# A nanobody against a Pseudomonas I78 family peptidase inhibitor

An isoleucine on a short loop lies at the heart of this site, with a helix to one side and a β-strand to the other. The target is an I78 family peptidase inhibitor from Pseudomonas, possibly a single domain of it, and the binder is a 126-residue nanobody. Every structure and binding outcome here is computed, and none is measured.

Target sequence: MTNEEVLVVLNDLIGTAYAKSTKAQIGELTGRTRIVAPGEATTLDYDLGRIHIITGGNCLIEGFNFG

Starting nanobody: QVQLVESGGALVQPGGSLRLSCAASGFTSSDYVVRWYRQAPGKEREWVAAINSSGSFTTYEDSVKGRFTISRDDARNTVYLQMNSLKPEDTAVYYCAARELIRTPGGIYLDPAKHWGQGTQVTVSS

Predicted starting complex, target first:
């Protein structure tokens, strides 16, 4: 699954609440294993396959990026 | 340019129903999320309901759960708020707001720019 295809799959999560189950849900939907929750520490490497979850006010998912 | 126009506000008796519409124009696709807000006289504007871009997920403020339903018709670029079992406490100006999804090769994001309609008045009184 390409990064572009991953973003199509994750589109429906935008605007929904972030929960502890969200990482597992993303892993199942995308087949990706490196998923970073909001505020979670990451290694200093750059990984184009790693998904970062972005939240805003009220813990709503506002986006995803790679790296 | 994006515009949102609310309609459907009216005077109704307690227990009545109304359907509000939020007509959107100027979006390049159906890739936007919508929230309904309301503002009663002398009160702060409060969130009421939200719908994601596909319509697959909806969420509601506790005081309206089971009475209000948000939906979207992408062919008409319109989001609806069906309001049933109306109470005097629901009296307010109702606003819709939208944020576009921005797609890049490196990610997908909600645009920080929030678009507002001008509001529609709902009055619930005997």
């Amino acid at each position: 699954m390409t990064n572009e295809e991953v973003l199509v799959v994750l589109n429906d999560l935008i605007g929904t609440a972030y929960a502890k189950s969200t990482k597992a849900q993303i892993g199942e939907l995308t087949g990706r294993t490196r998923i970073v929750a909001p505020g979670e520490a990451t290694t200093l490497d750059y990984d184009l396959g790693r998904i970062h979850i972005i939240t805003g006010g009220n813990c709503l998912i506002e986006g995803f990026n790679f790296g | 340019q994006v515009q949102l126009v609310e309609s459907g506000g009216a005077l109704v008796q307690p227990g009545g129903s109304l359907r509000l519409s939020c007509a959107a124009s100027g979006f390049t696709s159906s890739d936007y999320v919508v929230r309904w807000y309301r503002q009663a006289p002398g009160k702060e504007r409060e969130w009421v309901a939200a719908i994601n871009s596909s319509g697959s997920f909806t969420t509601y403020e506790d005081s309206v759960k089971g009475r209000f339903t948000i939906s979207r018709d992408d062919a008409r670029n319109t989001v609806y708020l069906q309001m049933n079992s109306l109470k005097p406490e629901d009296t307010a100006v109702y606003y819709c707001a939208a944020r576009e999804l921005i797609r890049t090769p490196g990610g997908i994001y909600l645009d920080p720019a929030k678009h507002w309609g001008q509001g529609t008045q709902v009055t619930v009184s005997s």

Residues are numbered sequentially along each chain, without an antibody numbering scheme. In the starting model, the binder's CDR2 hydrogen-bonds to target N11 and D12 on the helix. CDR3 covers target I14 and pairs its backbone with the target strand at E62, F64 and F66. Each candidate is made from the running best and compared with it.

## CDR2 and the tip of CDR3

Q: What does S54->Y/P105->Y do to the starting nanobody?

A: The pair is disfavored by the calculation. Binder S54 in CDR2 hydrogen-bonds to target D12, while P105 in CDR3 grazes target L7 and F66. The candidate cannot be placed reliably, so its new contacts are unknown. A bulky ring may crowd the helix, or losing proline may loosen the CDR3 turn, but neither replacement is tested alone. The starting design stays.

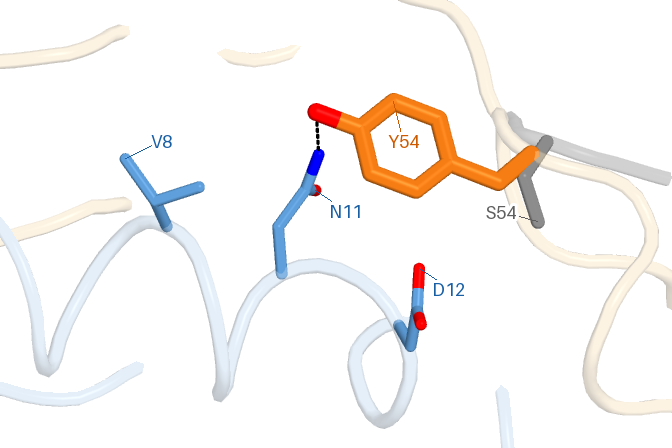
Binder S54->Y near target V8, N11 and D12, with the old side chain gray, the new one orange and target residues blue. Here and below, any dashes link polar atoms that lie close in one sampled model; the text follows the consensus of the predictions, so the two can differ.

Q: How does T58->S in CDR2 fare?

A: It is predicted to be harmless, with no gain, and is not kept. Neither threonine nor serine makes lasting contact with the target here, so the lost methyl group probably matters little to the interface.

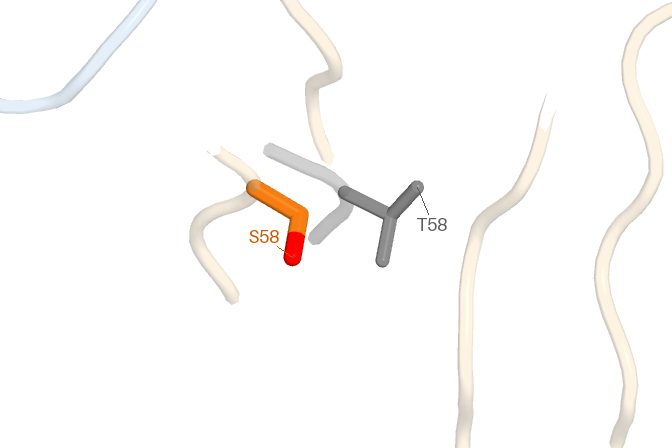
Binder T58->S, with no target residue close enough to draw.

Q: What about S54->T?

A: The calculation is indifferent, and serine stays. Threonine preserves the hydrogen bond to target D12. Both side chains offer a hydroxyl close to the backbone, which suits a neighboring carboxylate, and there appears to be room for the extra methyl.

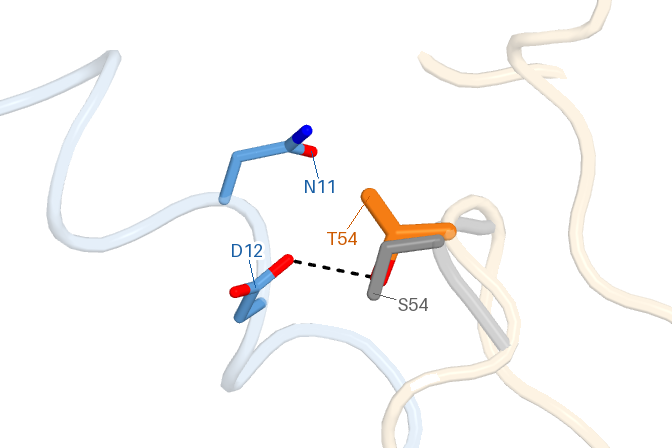
Binder S54->T beside target N11 and D12.

Q: What follows from F57->R, also in CDR2?

A: This candidate is predicted to bind more tightly and becomes the running best. Phenylalanine rests against target T16, whereas arginine lies along D12 and L13 as well. Its long, flexible chain may follow the surface better than a rigid ring. A positive charge near target D12 could also help, although no salt bridge is seen.

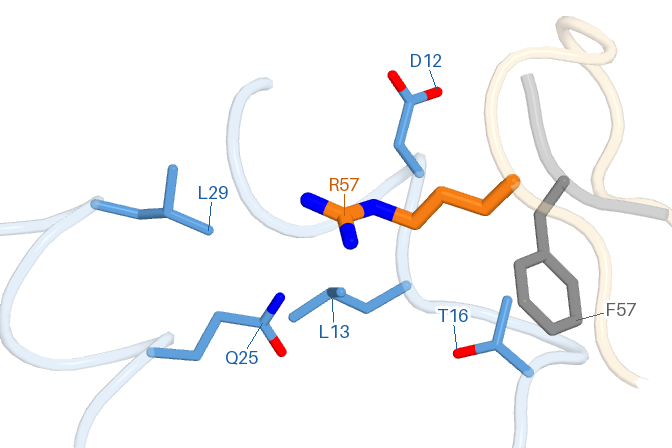
Binder F57->R with target D12, L13, T16, Q25 and L29.

Q: What is the effect of T104->D in CDR3?

A: It is computed to be neutral, and the running best is unchanged. Threonine and aspartate both only brush target L7, suggesting that this position is peripheral enough to accept a charge.

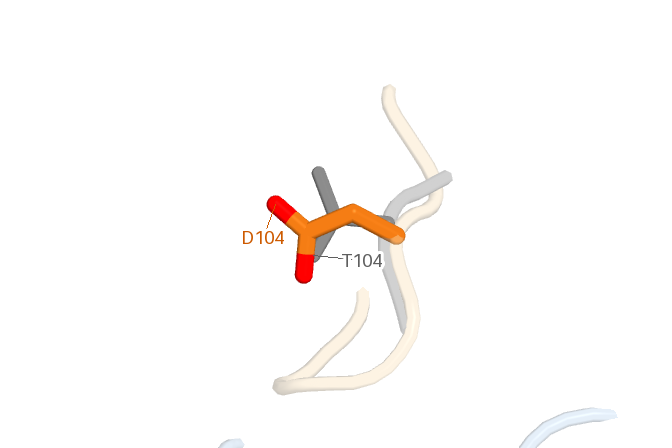
Binder T104->D, with no target residue within drawing range.

Q: How does the calculation treat N52->D in CDR2?

A: It strongly disfavors the replacement, which is dropped. Binder N52 sits against target D12 and hydrogen-bonds to its backbone, while the aspartate version yields no dependable complex. Aspartate has nearly the shape of asparagine but lacks the amide hydrogen-bond donor. It would also bring a negative charge next to an acidic target residue, and either effect could explain the loss.

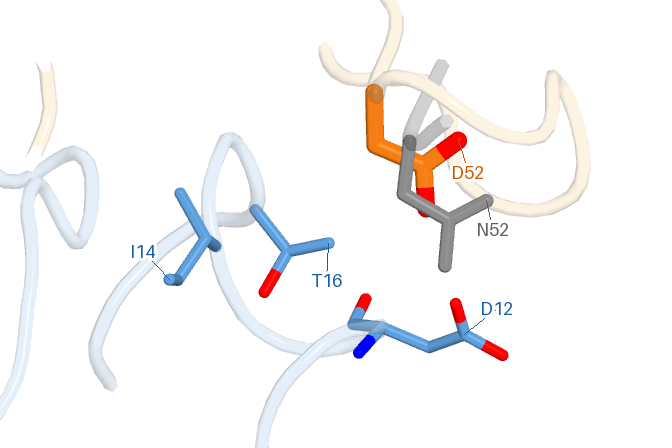
Binder N52->D near target D12, I14 and T16.

## The loops along the helix and strand

Q: What happens with D31->N in CDR1?

A: The replacement is computed to be favorable and is carried forward. Binder D31 has no stable partner on the target, but N31 hydrogen-bonds to target N11. Elsewhere, binder R103 settles against target L7. A neutral amide can both donate and accept hydrogen bonds, and it may approach this helix more easily than an acid, given that target D12 is close by.

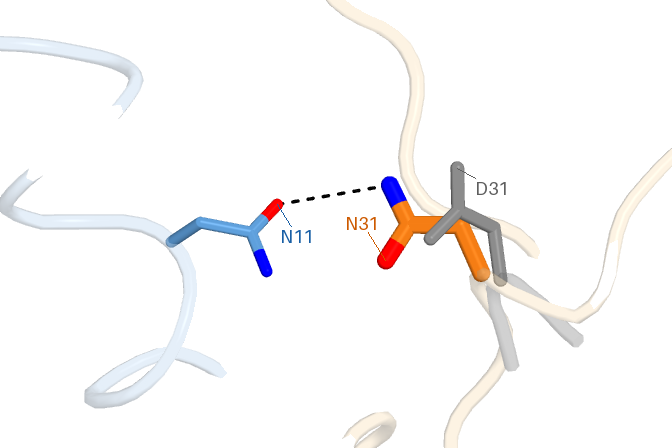
Binder D31->N beside target N11.

Q: Where does N52->Y/L110->I lead?

A: The candidate is expected to be a much weaker binder and is set aside. Binder N52 bonds to the backbone of target D12. In CDR3, L110 lies against target I14 and E62 and pairs with the E62 backbone. No trustworthy arrangement emerges after the change. Tyrosine may be too large, or isoleucine's branch near the backbone may disturb the strand pairing, and the two effects cannot be separated.

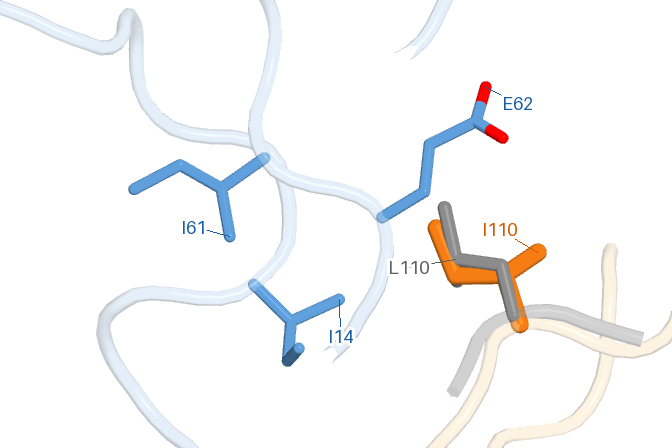
Binder L110->I with target I14, I61 and E62.

Q: How about S53->L/G107->I?

A: Together they are predicted to be harmful, so neither is kept. In CDR2, binder S53 hydrogen-bonds to target N11, whereas leucine has no hydroxyl and merely skims N11 and D12. In CDR3, G107 lightly touches target L7 and F64 through F66, and isoleucine instead presses on N65.

Binder N52 and S54 gain hydrogen bonds to target D12, but binder G106 loses its backbone bond to target F66, and binder R103 no longer rests on target L7. The cost may come from the missing hydroxyl, from a strained turn where glycine had been, or from both.

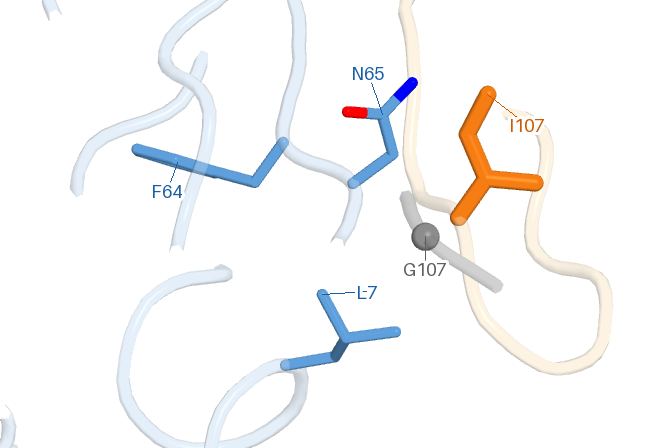
Binder G107->I near target L7, F64 and N65.

Q: What comes of T104->D/K114->A, both in CDR3?

A: The calculation favors this pair, and both replacements join the running best. Binder position 104 still only grazes target L7, and position 114 has no steady contact as lysine or alanine. Elsewhere, binder R35 gains a salt bridge to target E62.

The replaced residues' own contacts do not explain the gain, which may reflect a shift in how the loop sits. T104->D alone is neutral in an earlier design and K114->A is never tried alone, so the credit stays with the pair.

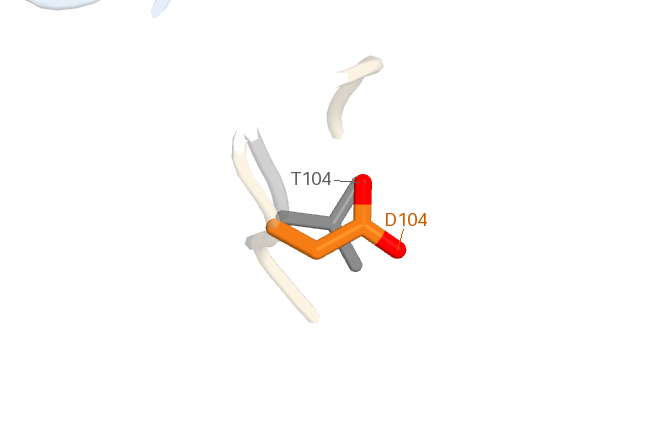
Binder T104->D, with no target residue near enough to show.

Q: What does G107->L/I108->W do?

A: This candidate is predicted to bind more weakly and is not retained. Binder I108 nestles among target L7, N11 and F64, with a backbone bond to F64. Tryptophan keeps that bond, but its side chain lies on L7, V8 and N11, all on the helix. Leucine at binder position 107 leans on target N65, replacing glycine's light contacts.

Binder R103 gains a hydrogen bond to target N11. However, binder V33 loses its packing against target I14, R35 its salt bridge to target E62, and S53 its bond to target N11. Such scattered losses suggest that the combined bulk shifts the nanobody on the site.

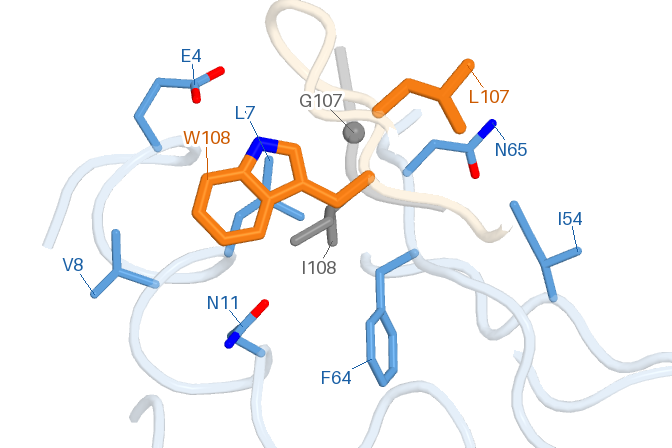
Binder G107->L/I108->W among target residues including L7, V8, N11, F64 and N65.

Q: And I108->R on its own?

A: It is computed to be highly unfavorable, and isoleucine stays. Binder I108 bridges target L7 on the helix and F64 on the strand, while arginine leaves the binding geometry unresolved. A likely reason is that this largely nonpolar patch offers little to compensate a charged group for leaving water.

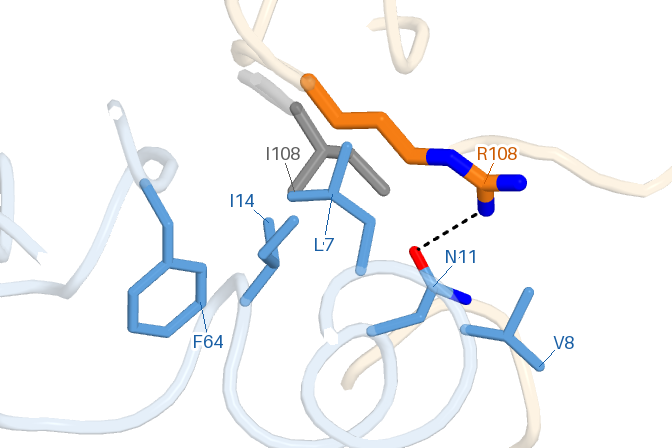
Binder I108->R with target L7, V8, N11, I14 and F64.

## The polar end of the helix

Q: How does S56->Y in CDR2 turn out?

A: A weaker binder is expected, so serine remains. Binder S56 hydrogen-bonds to target D12, which tyrosine hardly touches. Tyrosine also has a hydroxyl, but its ring probably carries that group too far out to make the same bond.

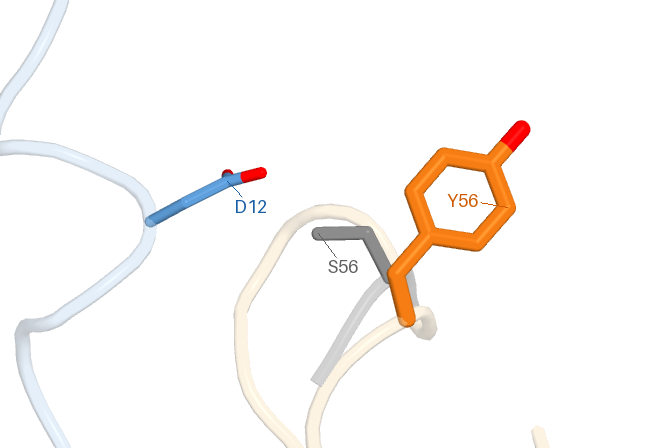
Binder S56->Y beside target D12.

Q: What if N31->D restores the original CDR1 residue?

A: The reversal is disfavored by the calculation, and N31 is kept. In this comparison both residues make only glancing contact with target N11, while binder R103 trades packing against target L7 for a hydrogen bond to N11. The direct contacts do not explain the difference. Still, asparagine is preferred in both directions, which may have more to do with removing the charge than with one hydrogen bond.

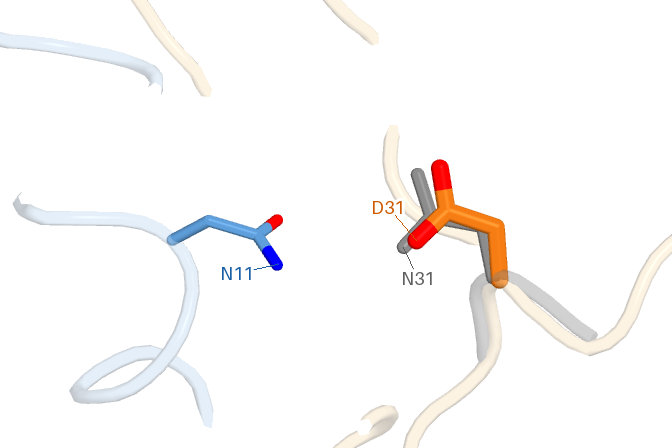
Binder N31->D beside target N11.

## The flanks of CDR3

Q: What is the result of R99->Q?

A: Predicted binding is about the same, and arginine stays. Binder R99 forms a salt bridge with target E62, whereas glutamine finds no regular partner. Binder T59 meanwhile gains a hydrogen bond to the backbone of target A17. That bond may offset the loss, or the bridge may add little because binder R35 also pairs with target E62.

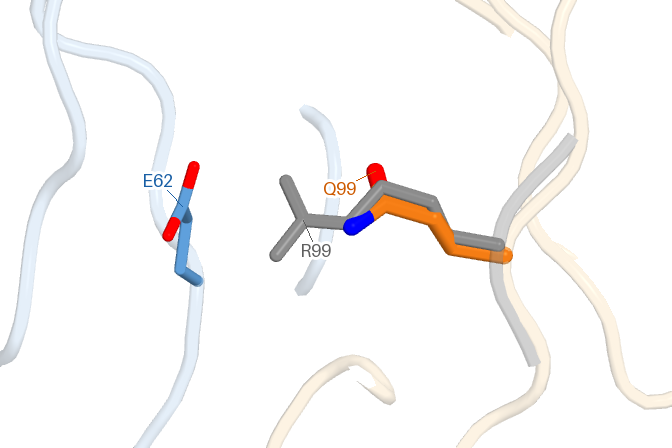
Binder R99->Q near target E62.

Q: How does L101->I compare?

A: It is predicted to be helpful and enters the running best. Leucine lies against target I14, and isoleucine keeps that contact while also reaching target N11. The two are alike in size and hydrophobicity, so the gain plausibly comes from shape, with the branch nearer the backbone filling space beside the helix.

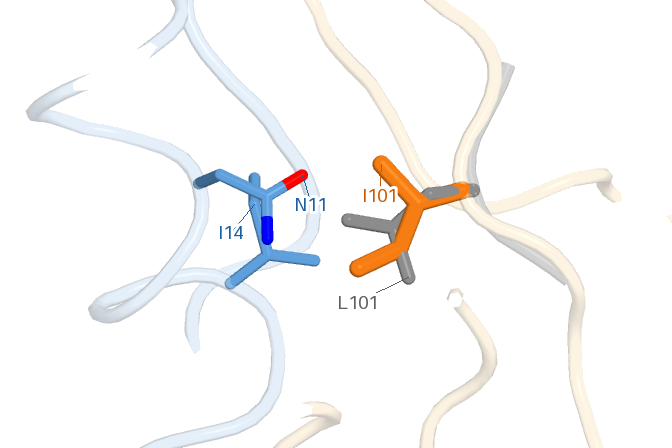
Binder L101->I with target N11 and I14.

Q: What does D111->N change?

A: The calculation finds little difference, and the replacement is not adopted. Neither residue engages the target consistently. Swapping an acid for an amide is favorable at binder position 31, but here the side chain probably lies too far from a partner to matter.

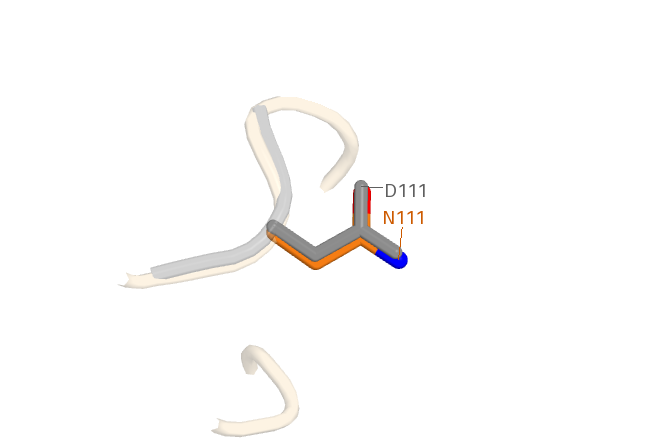
Binder D111->N, with no target residue close enough to appear.

## The whole interface

The overall best design carries D31->N/F57->R/L101->I/T104->D/K114->A. It is predicted to bind much more tightly than the starting nanobody, and its interface is modelled with confidence.

Final nanobody: QVQLVESGGALVQPGGSLRLSCAASGFTSSNYVVRWYRQAPGKEREWVAAINSSGSRTTYEDSVKGRFTISRDDARNTVYLQMNSLKPEDTAVYYCAAREIIRDPGGIYLDPAAHWGQGTQVTVSS

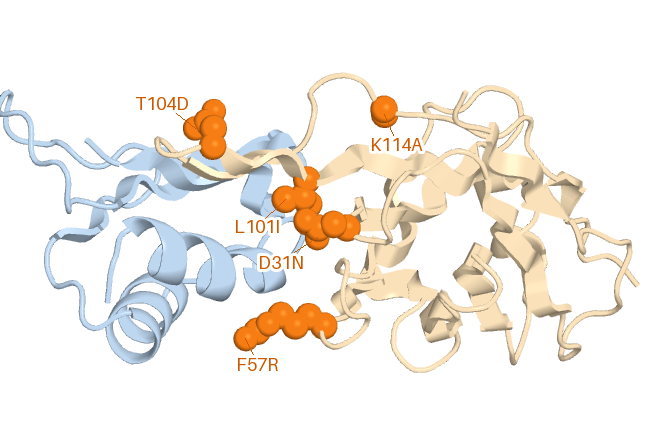
The final complex, with the target pale blue, the binder pale orange and side chains that differ from the start as orange spheres.

In the center of the site, the predictions favor medium-sized aliphatic side chains. Binder I101, I108 and L110 surround target I14, with I108 also reaching target L7 and F64. The backbones of binder G106, I108 and L110 pair with target F66, F64 and E62, respectively. Glycine is the safer choice at binder position 107, although larger residues are tried there only in combinations.

At target N11 and D12, the predictions favor compact, neutral hydrogen-bonding groups: asparagine at binder positions 31 and 52, serine at 53 and 56, and serine or threonine at 54. Arginine is preferred to phenylalanine at binder position 57, beside target L13 and T16. Target E62 pairs with binder R35 and R99, though the R99 bridge appears dispensable. Binder D104 and A114 are favored as a pair, for reasons their own contacts leave open.

The calculations argue against aspartate at binder positions 31 and 52, bulky residues in place of the CDR2 serines, arginine at 108, and added bulk across 107 and 108.